Our target was the Virulence factor domain-containing protein.

Target sequence: MAEVTVVFWRDIPAQVIVGKGRRGAKVQLTERFEQAIDRCAMKIGAKDADAYLAEWRKAPPYEAEGEQEDVARREAARLEAEYDTERLKALIASDGWAKA

Starting nanobody binder, numbered sequentially along its chain, as is the target: QVQLVESGGALVQPGGSLRLSCAASGFTVSEKNTRWYRQAPGKEREWVAAIYGKDGGTTYEDSVKGRFTISRDDARNTVYLQMNSLKPEDTAVYYCAAIDLDPDDDDGDFEPTIHWGQGTQVTVSS

A model of the two together, with the target as the first chain:
């Protein structure tokens, strides 16, 4: 079992970490995610560096079967598919938050 | 270790143009997002423009859109900010920045950080 952590800005994902510390496997999502984050930050007026940084968070970790690098790639691919263009547009429209 | 060195700041007249440079080391500008911030007297450091990863997408703060252009030279590992139609309100120290999302340690705190350059002064005055 490998421990998976997804890094978000508000509810927009950006990075997958599997394992702990500097020796864990990490996969950065494609640049469209950080572009969405920045467009959202501009929309809501979070231009100040501290305000921007404060919205980064780690989601609660979960376990997945497999080796660290394989799990990282698989979970990143799942997030790429789950957060399509329409979902990212919806997140920006809701100020970075997923609606209930 | 990440280092960012800004240059090109100057005194210019309103309506003038200036190009800032940010020489990066410790990372590759085509693989990480690089940003320009500015700090006007008495204000916080505020985001101005960003250039993204391999594909080079860009985003601008509204007050500079159409006047400023962020770009990069991958061979020189350098990011640029071309500033046109400069106004007195553009007077600030301009900072190049890269965000570090990998602050994980076993102590459990998540503290993303920004790597800042030392800044370059731009003054727009008659």

All the structures and binding effects that follow were predicted by computer, and none was measured.

## Variant 1

We began with p.Arg35Met+p.Gly57His+p.Thr59Gly. In the binder's CDR1, Arg35 formed salt bridges with target Glu34 and Asp38 and hydrogen-bonded to target Tyr52. In CDR2, Gly57 grazed the target and Thr59 had no lasting contact.

This variant ranked far worse than the starting design, which remained our template, the best design so far. The binder shifted, its Met35 found no partner, and His57 met target Arg39 and Met42. Perhaps that was too little in return for two salt bridges.

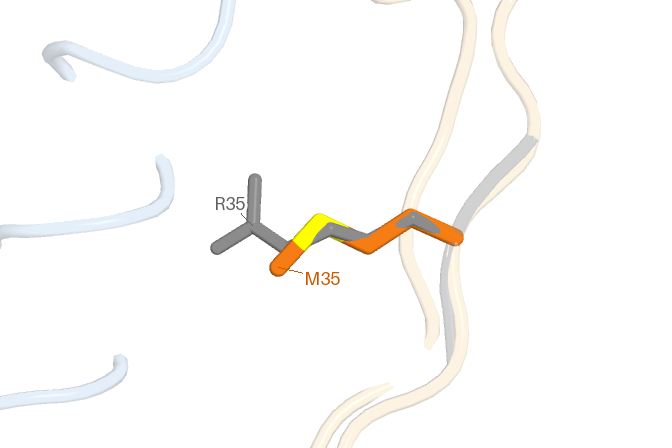
Here is p.Arg35Met with the old binder laid onto the new pose, the old side chain gray and the new orange; target residues, blue in other close-ups, are too distant to appear. Here and below, any dashes link polar atoms that lie close in one sampled model; the description keeps to bonds found in a majority of the models.

## Variant 2

Next came p.Ile99Leu+p.Asp102Tyr+p.Pro112Gly, all in CDR3. Binder Ile99 rested on target Tyr52, Asp102 paired with target Lys26, and Pro112 lay against target Trp56.

It scored below the template. Leu99 added a contact with target Trp56, but Gly112 lost that ring, and Tyr102 only brushed target Arg22. The missing charge pair and packing probably outweighed the gains.

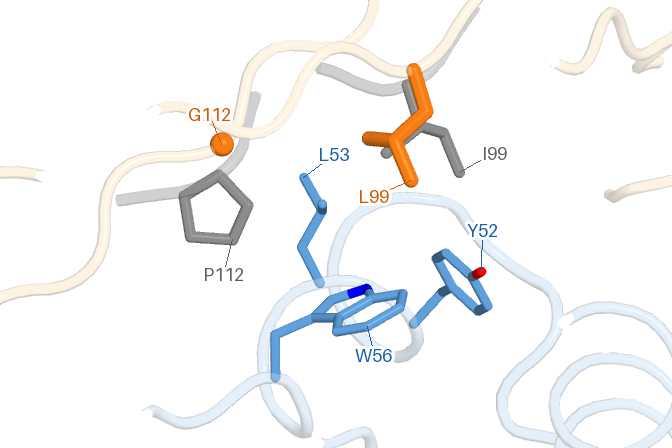
The edits p.Ile99Leu+p.Pro112Gly appear beside target Tyr52, Leu53 and Trp56.

## Variant 3

Consider p.Asn33Tyr+p.Tyr52Leu+p.Ile114Met, one edit per CDR. Binder Asn33 hydrogen-bonded to target Glu34. The binder's own Tyr52 lay across a target helix, touching its Glu31, Glu34 and Gln35 and bonding to its Asp38. Binder Ile114 touched target Ala49 and Leu53.

The result fell far below the template. In a shifted pose, Tyr33 and Leu52 touched only target Asp38, and Met114 traded target Leu53 for Tyr52. Leucine likely could not replace tyrosine's broad ring and hydroxyl, though the edits came together.

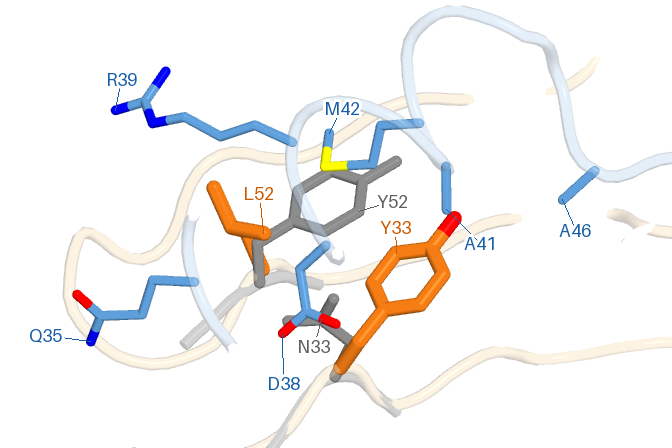
With the old binder laid onto the new pose, p.Asn33Tyr+p.Tyr52Leu is shown near target Gln35, Asp38 and Met42.

## Variant 4

Back in CDR3, we had p.Ile99Leu+p.Pro103Ile+p.Pro112Ala+p.Ile114Leu. Binder Pro103 had no stable partner, while Ile99 touched target Tyr52, Pro112 target Trp56, and Ile114 target Ala49 and Leu53.

This one ranked better, and all four edits entered the template. Ile103 settled against target Thr5 and Ile17 and made a backbone hydrogen bond with target Gly21. Leu99 and Ala112 touched target Trp56, and Leu114 kept target Leu53. Replacing proline frees a backbone amide, and isoleucine suits a partly nonpolar strand surface, so position 103 plausibly contributed, but it was not tested alone.

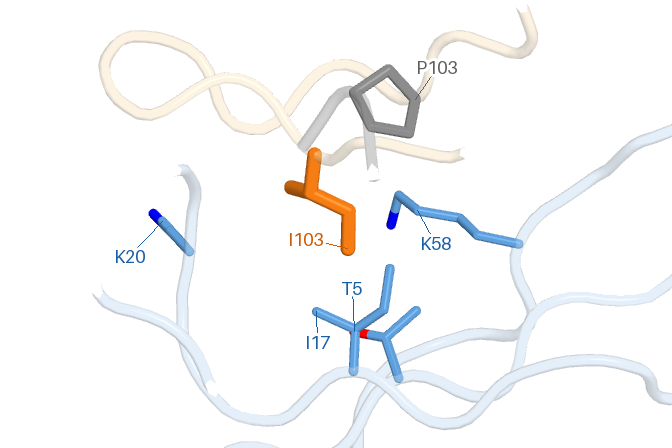
The edit p.Pro103Ile appears with target Thr5, Ile17, Lys20 and Lys58, the old binder superimposed on the new pose.

## Variant 5

Then came p.Tyr52Phe+p.Ile103Val+p.Gly108Gln. Binder Tyr52 hydrogen-bonded to target Asp38, Ile103 held target Thr5, Ile17 and Gly21, and Gly108 skimmed target Lys58.

It scored far below the template. Phe52 still touched the helix but lacked the hydroxyl to bond with it, Val103 lost target Thr5 and the backbone bond, and Gln108 added little. Either lost hydrogen bond could have mattered.

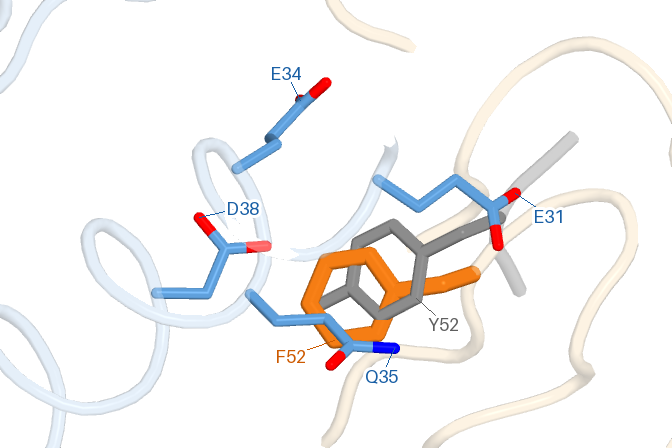
Target Glu31, Glu34, Gln35 and Asp38 are drawn around p.Tyr52Phe.

## Variant 6

In p.Asn33Tyr+p.Tyr52Arg+p.Gly57Asn, each outgoing binder residue hydrogen-bonded to the helix: Asn33 to target Glu34, Tyr52 to target Asp38, and the Gly57 backbone to target Glu31.

The variant ranked far worse. Tyr33 and Asn57 merely leaned on the helix. Arg52 formed a salt bridge with target Glu34 while binder Arg35 lost its own, so the added charge apparently just took over an existing partner.

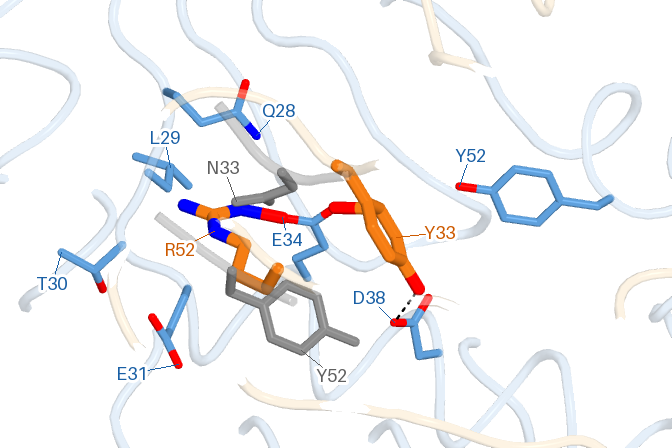
This view shows p.Asn33Tyr+p.Tyr52Arg near target Glu31, Glu34 and Asp38.

## Variant 7

What about p.Tyr52His+p.Phe110Met? Binder Tyr52 covered the acidic helix, while Phe110 in CDR3 lay on target Val7, Trp56, Arg57 and Lys58.

The pair scored far below the template. Yet His52 kept the bond to target Asp38, and Met110 kept all four neighbours, so local contacts explained little. Losses elsewhere may have counted, including the bridge from binder Arg35 to target Glu34 and the backbone bond from binder Arg45 to target Ala49.

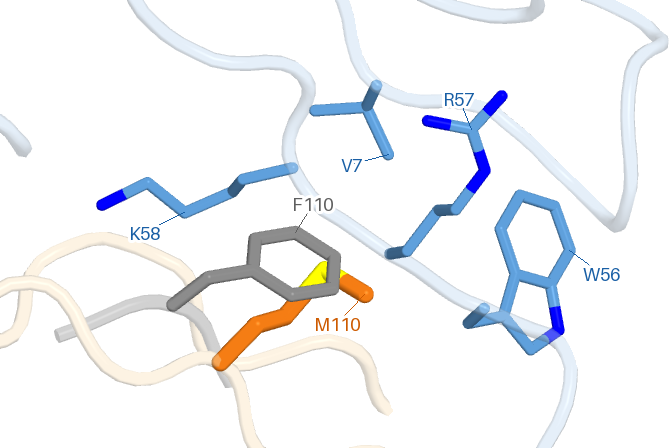
Here p.Phe110Met sits among target Val7, Trp56, Arg57 and Lys58.

## Variant 8

We moved to p.Arg35Thr+p.Tyr52Phe+p.Asp55Met. Binder Arg35 and Tyr52 both bonded to target Asp38, and Asp55 in CDR2 sat close to the like-charged target Glu31.

It ranked far worse, and the binder could not be placed reliably. We had no contacts to read, but removing two partners of target Asp38 at once was a plausible cause.

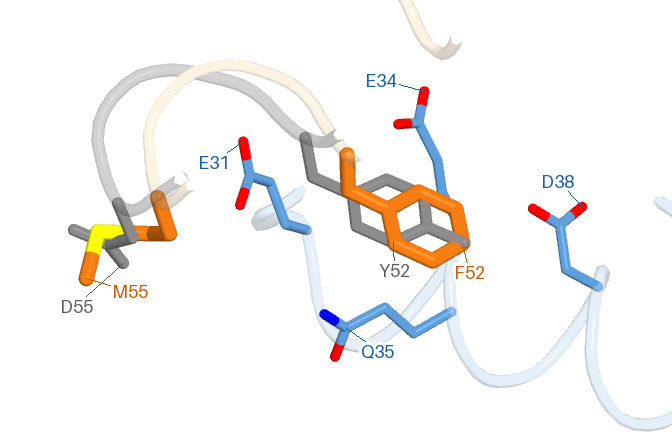
The edits p.Tyr52Phe+p.Asp55Met are drawn with target Glu31, Glu34, Gln35 and Asp38.

## Variant 9

The next set was p.Arg35His+p.Thr59Tyr+p.Asp105Thr+p.Ala112Thr. Binder Arg35 bridged two helix acids, Thr59 grazed target Gln35 and Arg39, Asp105 bonded to the backbone of target Gly21, and Ala112 touched target Trp56.

This combination scored far below the template and gave no trustworthy arrangement of the complex. Histidine, shorter and mostly neutral, probably could not reproduce arginine's bridges, but any of the four edits might have been responsible.

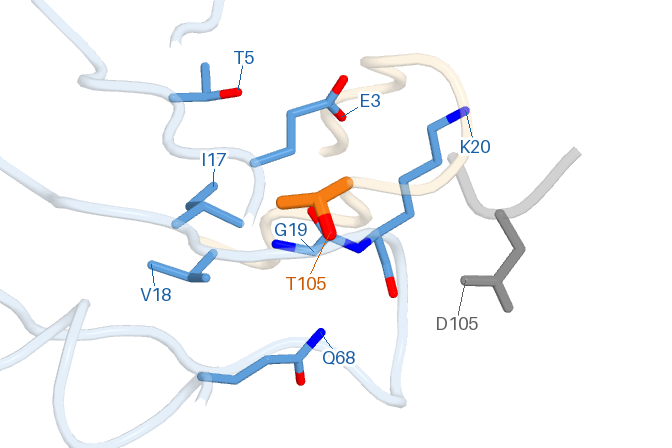
With the variant laid onto the template's pose, p.Asp105Thr appears near target Ile17, Gly19 and Lys20.

## Variant 10

Take p.Asp102Gln+p.Ala112Tyr+p.Thr113Tyr. In the binder's CDR3, Asp102 paired with target Lys26, Ala112 met target Trp56, and Thr113 just reached target Leu53.

Against the template, it ranked far worse. Gln102 lost the salt bridge, Tyr112 added target Val7, and Tyr113 stayed marginal. The framework also lost backbone bonds to target Lys47 and Ala49, suggesting that the extra bulk disturbed how the binder sat.

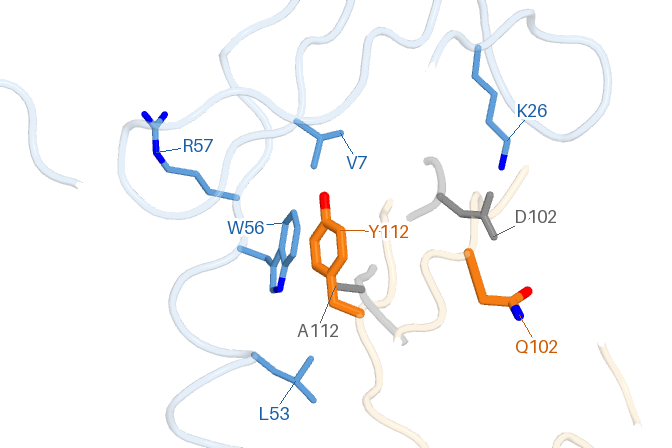
Target Val7, Lys26 and Trp56 accompany p.Asp102Gln+p.Ala112Tyr.

## Variant 11

This variant carried p.Asn33Lys+p.Thr58Tyr+p.Leu114Met. Binder Asn33 bonded to target Glu34, Thr58 brushed target Gln35, and Leu114 rested on target Leu53.

It ranked worse. Lys33 paired with target Asp38, Met114 added target Tyr52, and Tyr58 gained nothing. Binder Arg35 lost its bridge to target Glu34, perhaps because two positive side chains were competing for one acidic patch.

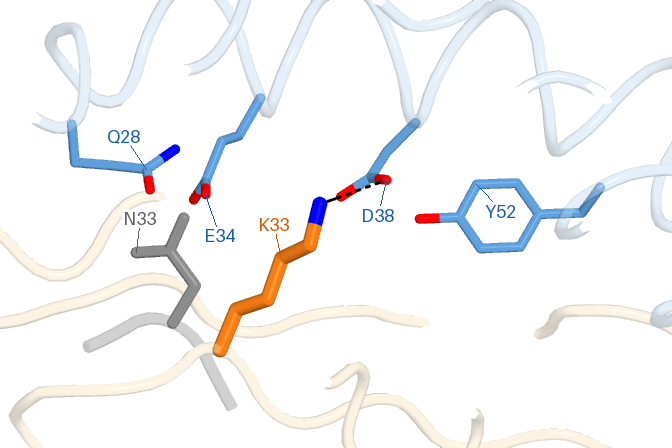
The edit p.Asn33Lys is shown with target Gln28, Glu34, Asp38 and Tyr52.

## Variant 12

Then we had p.Glu31Met+p.Gly56Arg+p.Ala112Ile. The binder's Glu31 scarcely met target Gln28, its Gly56 grazed the target's Glu31, and its Ala112 touched target Trp56.

The variant came in below the template. The new residues kept the same neighbours, but binder Arg35 lost its bridge to target Glu34, and binder Leu101 left target Val7. The cost seemed indirect, with no clear culprit.

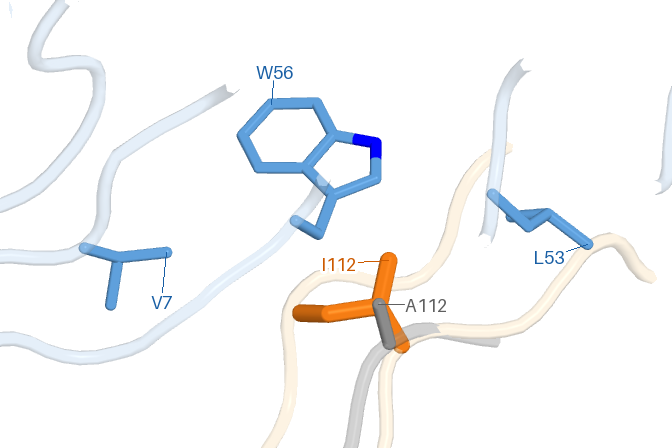
Here p.Ala112Ile lies beside target Val7, Leu53 and Trp56.

## Variant 13

Next was p.Glu31Asp+p.Asn33Ser+p.Phe110Leu. Binder Glu31 lay at the fringe by target Gln28, Asn33 bonded to target Glu34, and Phe110 covered target Val7 and Trp56 through Lys58.

These edits scored above the template and were carried forward. Asp31 had no lasting contact, Ser33 kept the hydrogen bond, and Leu110 kept all four neighbours. Smaller side chains may have fitted more easily, but the contacts did not explain the gain.

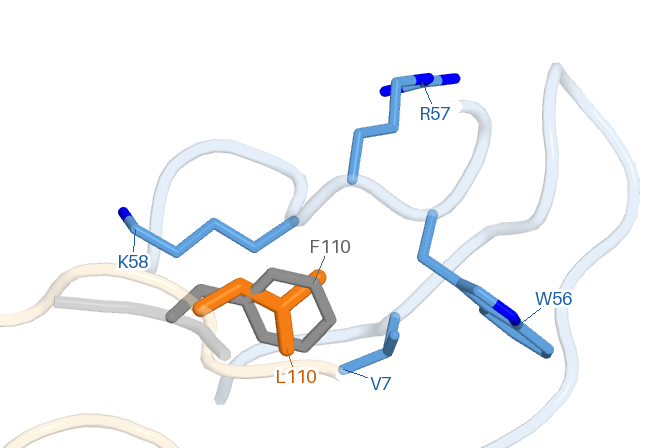
Target Val7, Trp56, Arg57 and Lys58 frame p.Phe110Leu.

## Variant 14

The set p.Arg35Trp+p.Tyr52Arg+p.Leu101Asn+p.Asp105Glu spanned all three CDRs. Binder Arg35 and Tyr52 held the acidic helix, Leu101 lay on target Val7, Gln15 and Trp56, and Asp105 bonded to target Gly21.

It ranked far worse, with no dependable placement of the binder. Disturbing the helix contacts while putting a polar residue on a largely nonpolar patch was presumably too much.

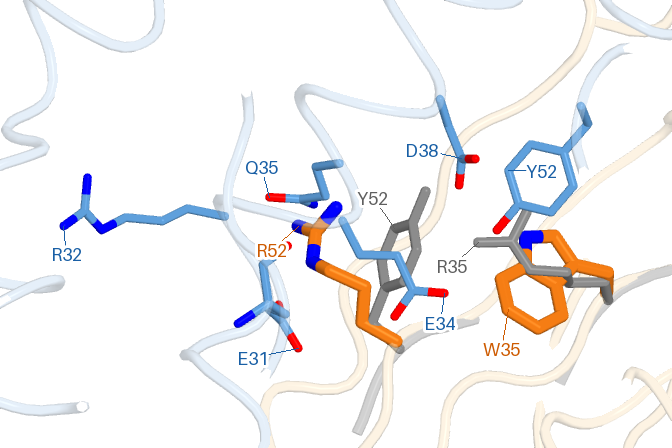
Overlaid on the template's pose, p.Arg35Trp+p.Tyr52Arg appears with target Glu31, Glu34, Asp38 and Tyr52.

## Variant 15

How about p.Ser33Lys+p.Asp55Glu? Binder Ser33 bonded to target Glu34, and Asp55 pressed against another acid, target Glu31.

The pair landed far below the template. Glu55 preserved the like-charge contact. Lys33 bonded to target Asp38 and Tyr52, but binder Arg35 lost its bridge to target Glu34, as in variant 11. Again, lysine seemed to compete with its neighbour.

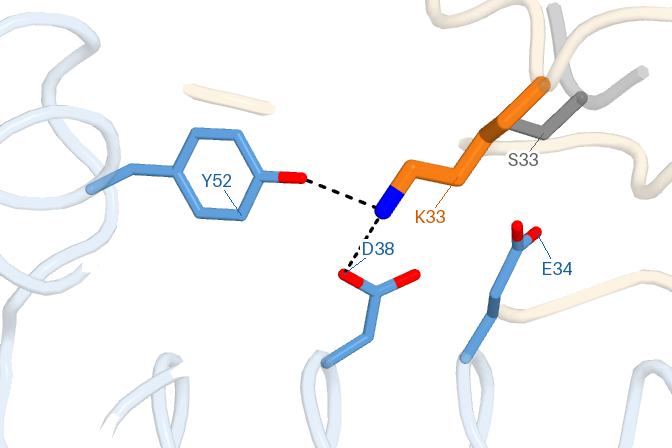
This view places p.Ser33Lys beside target Glu34, Asp38 and Tyr52.

## Variant 16

We turned to p.Arg35Asn+p.Gly53His+p.Asp55Lys+p.Leu114Ile. Binder Arg35 bridged target Glu34 and Asp38, Gly53 and Asp55 lay by target Glu31, and Leu114 touched target Leu53.

It ranked about level with the template, which stayed in place. Asn35 had no stable partner, but His53 met target Gln28 and bonded to the backbone of target Leu29. Lys55 removed the like-charge contact, and Ile114 kept its neighbour. Those gains may have offset the lost bridges; evidently Arg35 was not indispensable.

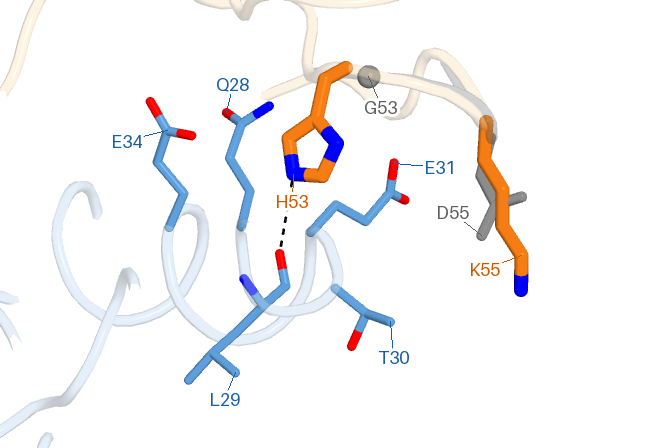
The edits p.Gly53His+p.Asp55Lys appear near target Gln28, Leu29 and Glu31.

## Variant 17

Consider p.Ser33His+p.Gly108Asp. Binder Ser33 bonded to target Glu34, while Gly108 hardly reached target Lys58.

This variant ranked far worse, even though His33 bonded to target Gln28 and Glu34 and Asp108 paired with target Lys20. Binder Gly56 lost a backbone bond to target Glu31, possibly through crowding near the helix, but the contacts did not account for so large a drop.

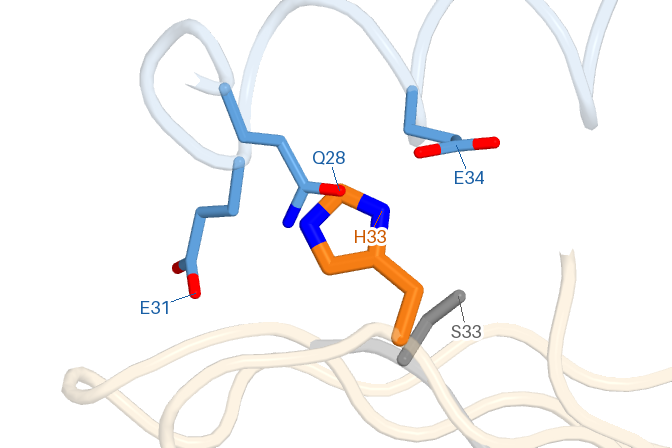
Target Gln28, Glu31 and Glu34 are shown around p.Ser33His.

## Variant 18

Then came p.Asp55Arg+p.Asp105Glu. Binder Asp55 faced the like-charged target Glu31, and Asp105 bonded to the backbone of target Gly21.

The pair scored above the template and replaced it. Arg55 lay against target Glu31 and made a backbone hydrogen bond with it, while Glu105 traded its old bond for a salt bridge with target Arg23. Relief of repulsion and glutamate's longer reach may both have helped.

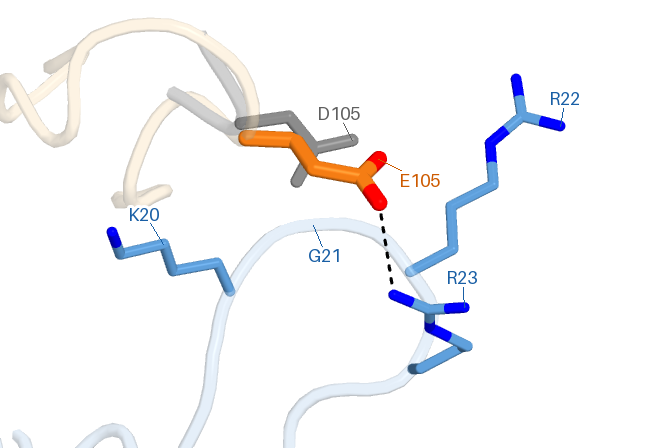
Here p.Asp105Glu is drawn with target Lys20, Gly21, Arg22 and Arg23.

## What the target favored

Variant 18 was the overall best and ranked far better than the start. It combined the edits of variants 4, 13 and 18 in a confidently predicted interface.

Final sequence: QVQLVESGGALVQPGGSLRLSCAASGFTVSDKSTRWYRQAPGKEREWVAAIYGKRGGTTYEDSVKGRFTISRDDARNTVYLQMNSLKPEDTAVYYCAALDLDIDEDDGDLEATLHWGQGTQVTVSS

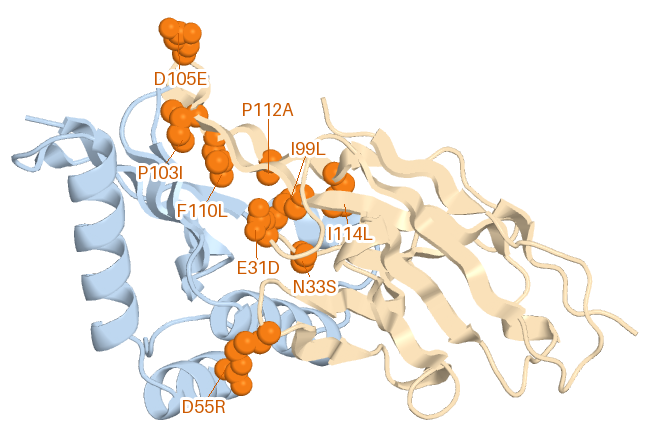
The whole final complex shows the target in pale blue, the binder in pale orange, and side chains changed from the start as orange spheres.

At the target's acidic helix, the predictions favored binder Tyr52, with both ring and hydroxyl, and Arg35 bridging target Glu34 and Asp38. Beside them, they favored a small hydrogen-bonding residue at binder position 33 and a positive residue over an acid at 55.

In CDR3, they favored leucines at 99, 101, 110 and 114 and a small alanine at 112, over target Val7, Leu53 and Trp56, with Ile103 against target Ile17. Acids at binder 102 and 105 answered target Lys26 and Arg23. Framework Arg45 and Trp47 supplied backbone bonds to target Ala49 and Lys47.

Because edits always came in groups, these preferences were inferences. With that caution, the predictions argued against replacing binder Tyr52, putting bulky residues at 33 or 112, neutralizing Asp102, or giving up Arg35 without compensation elsewhere.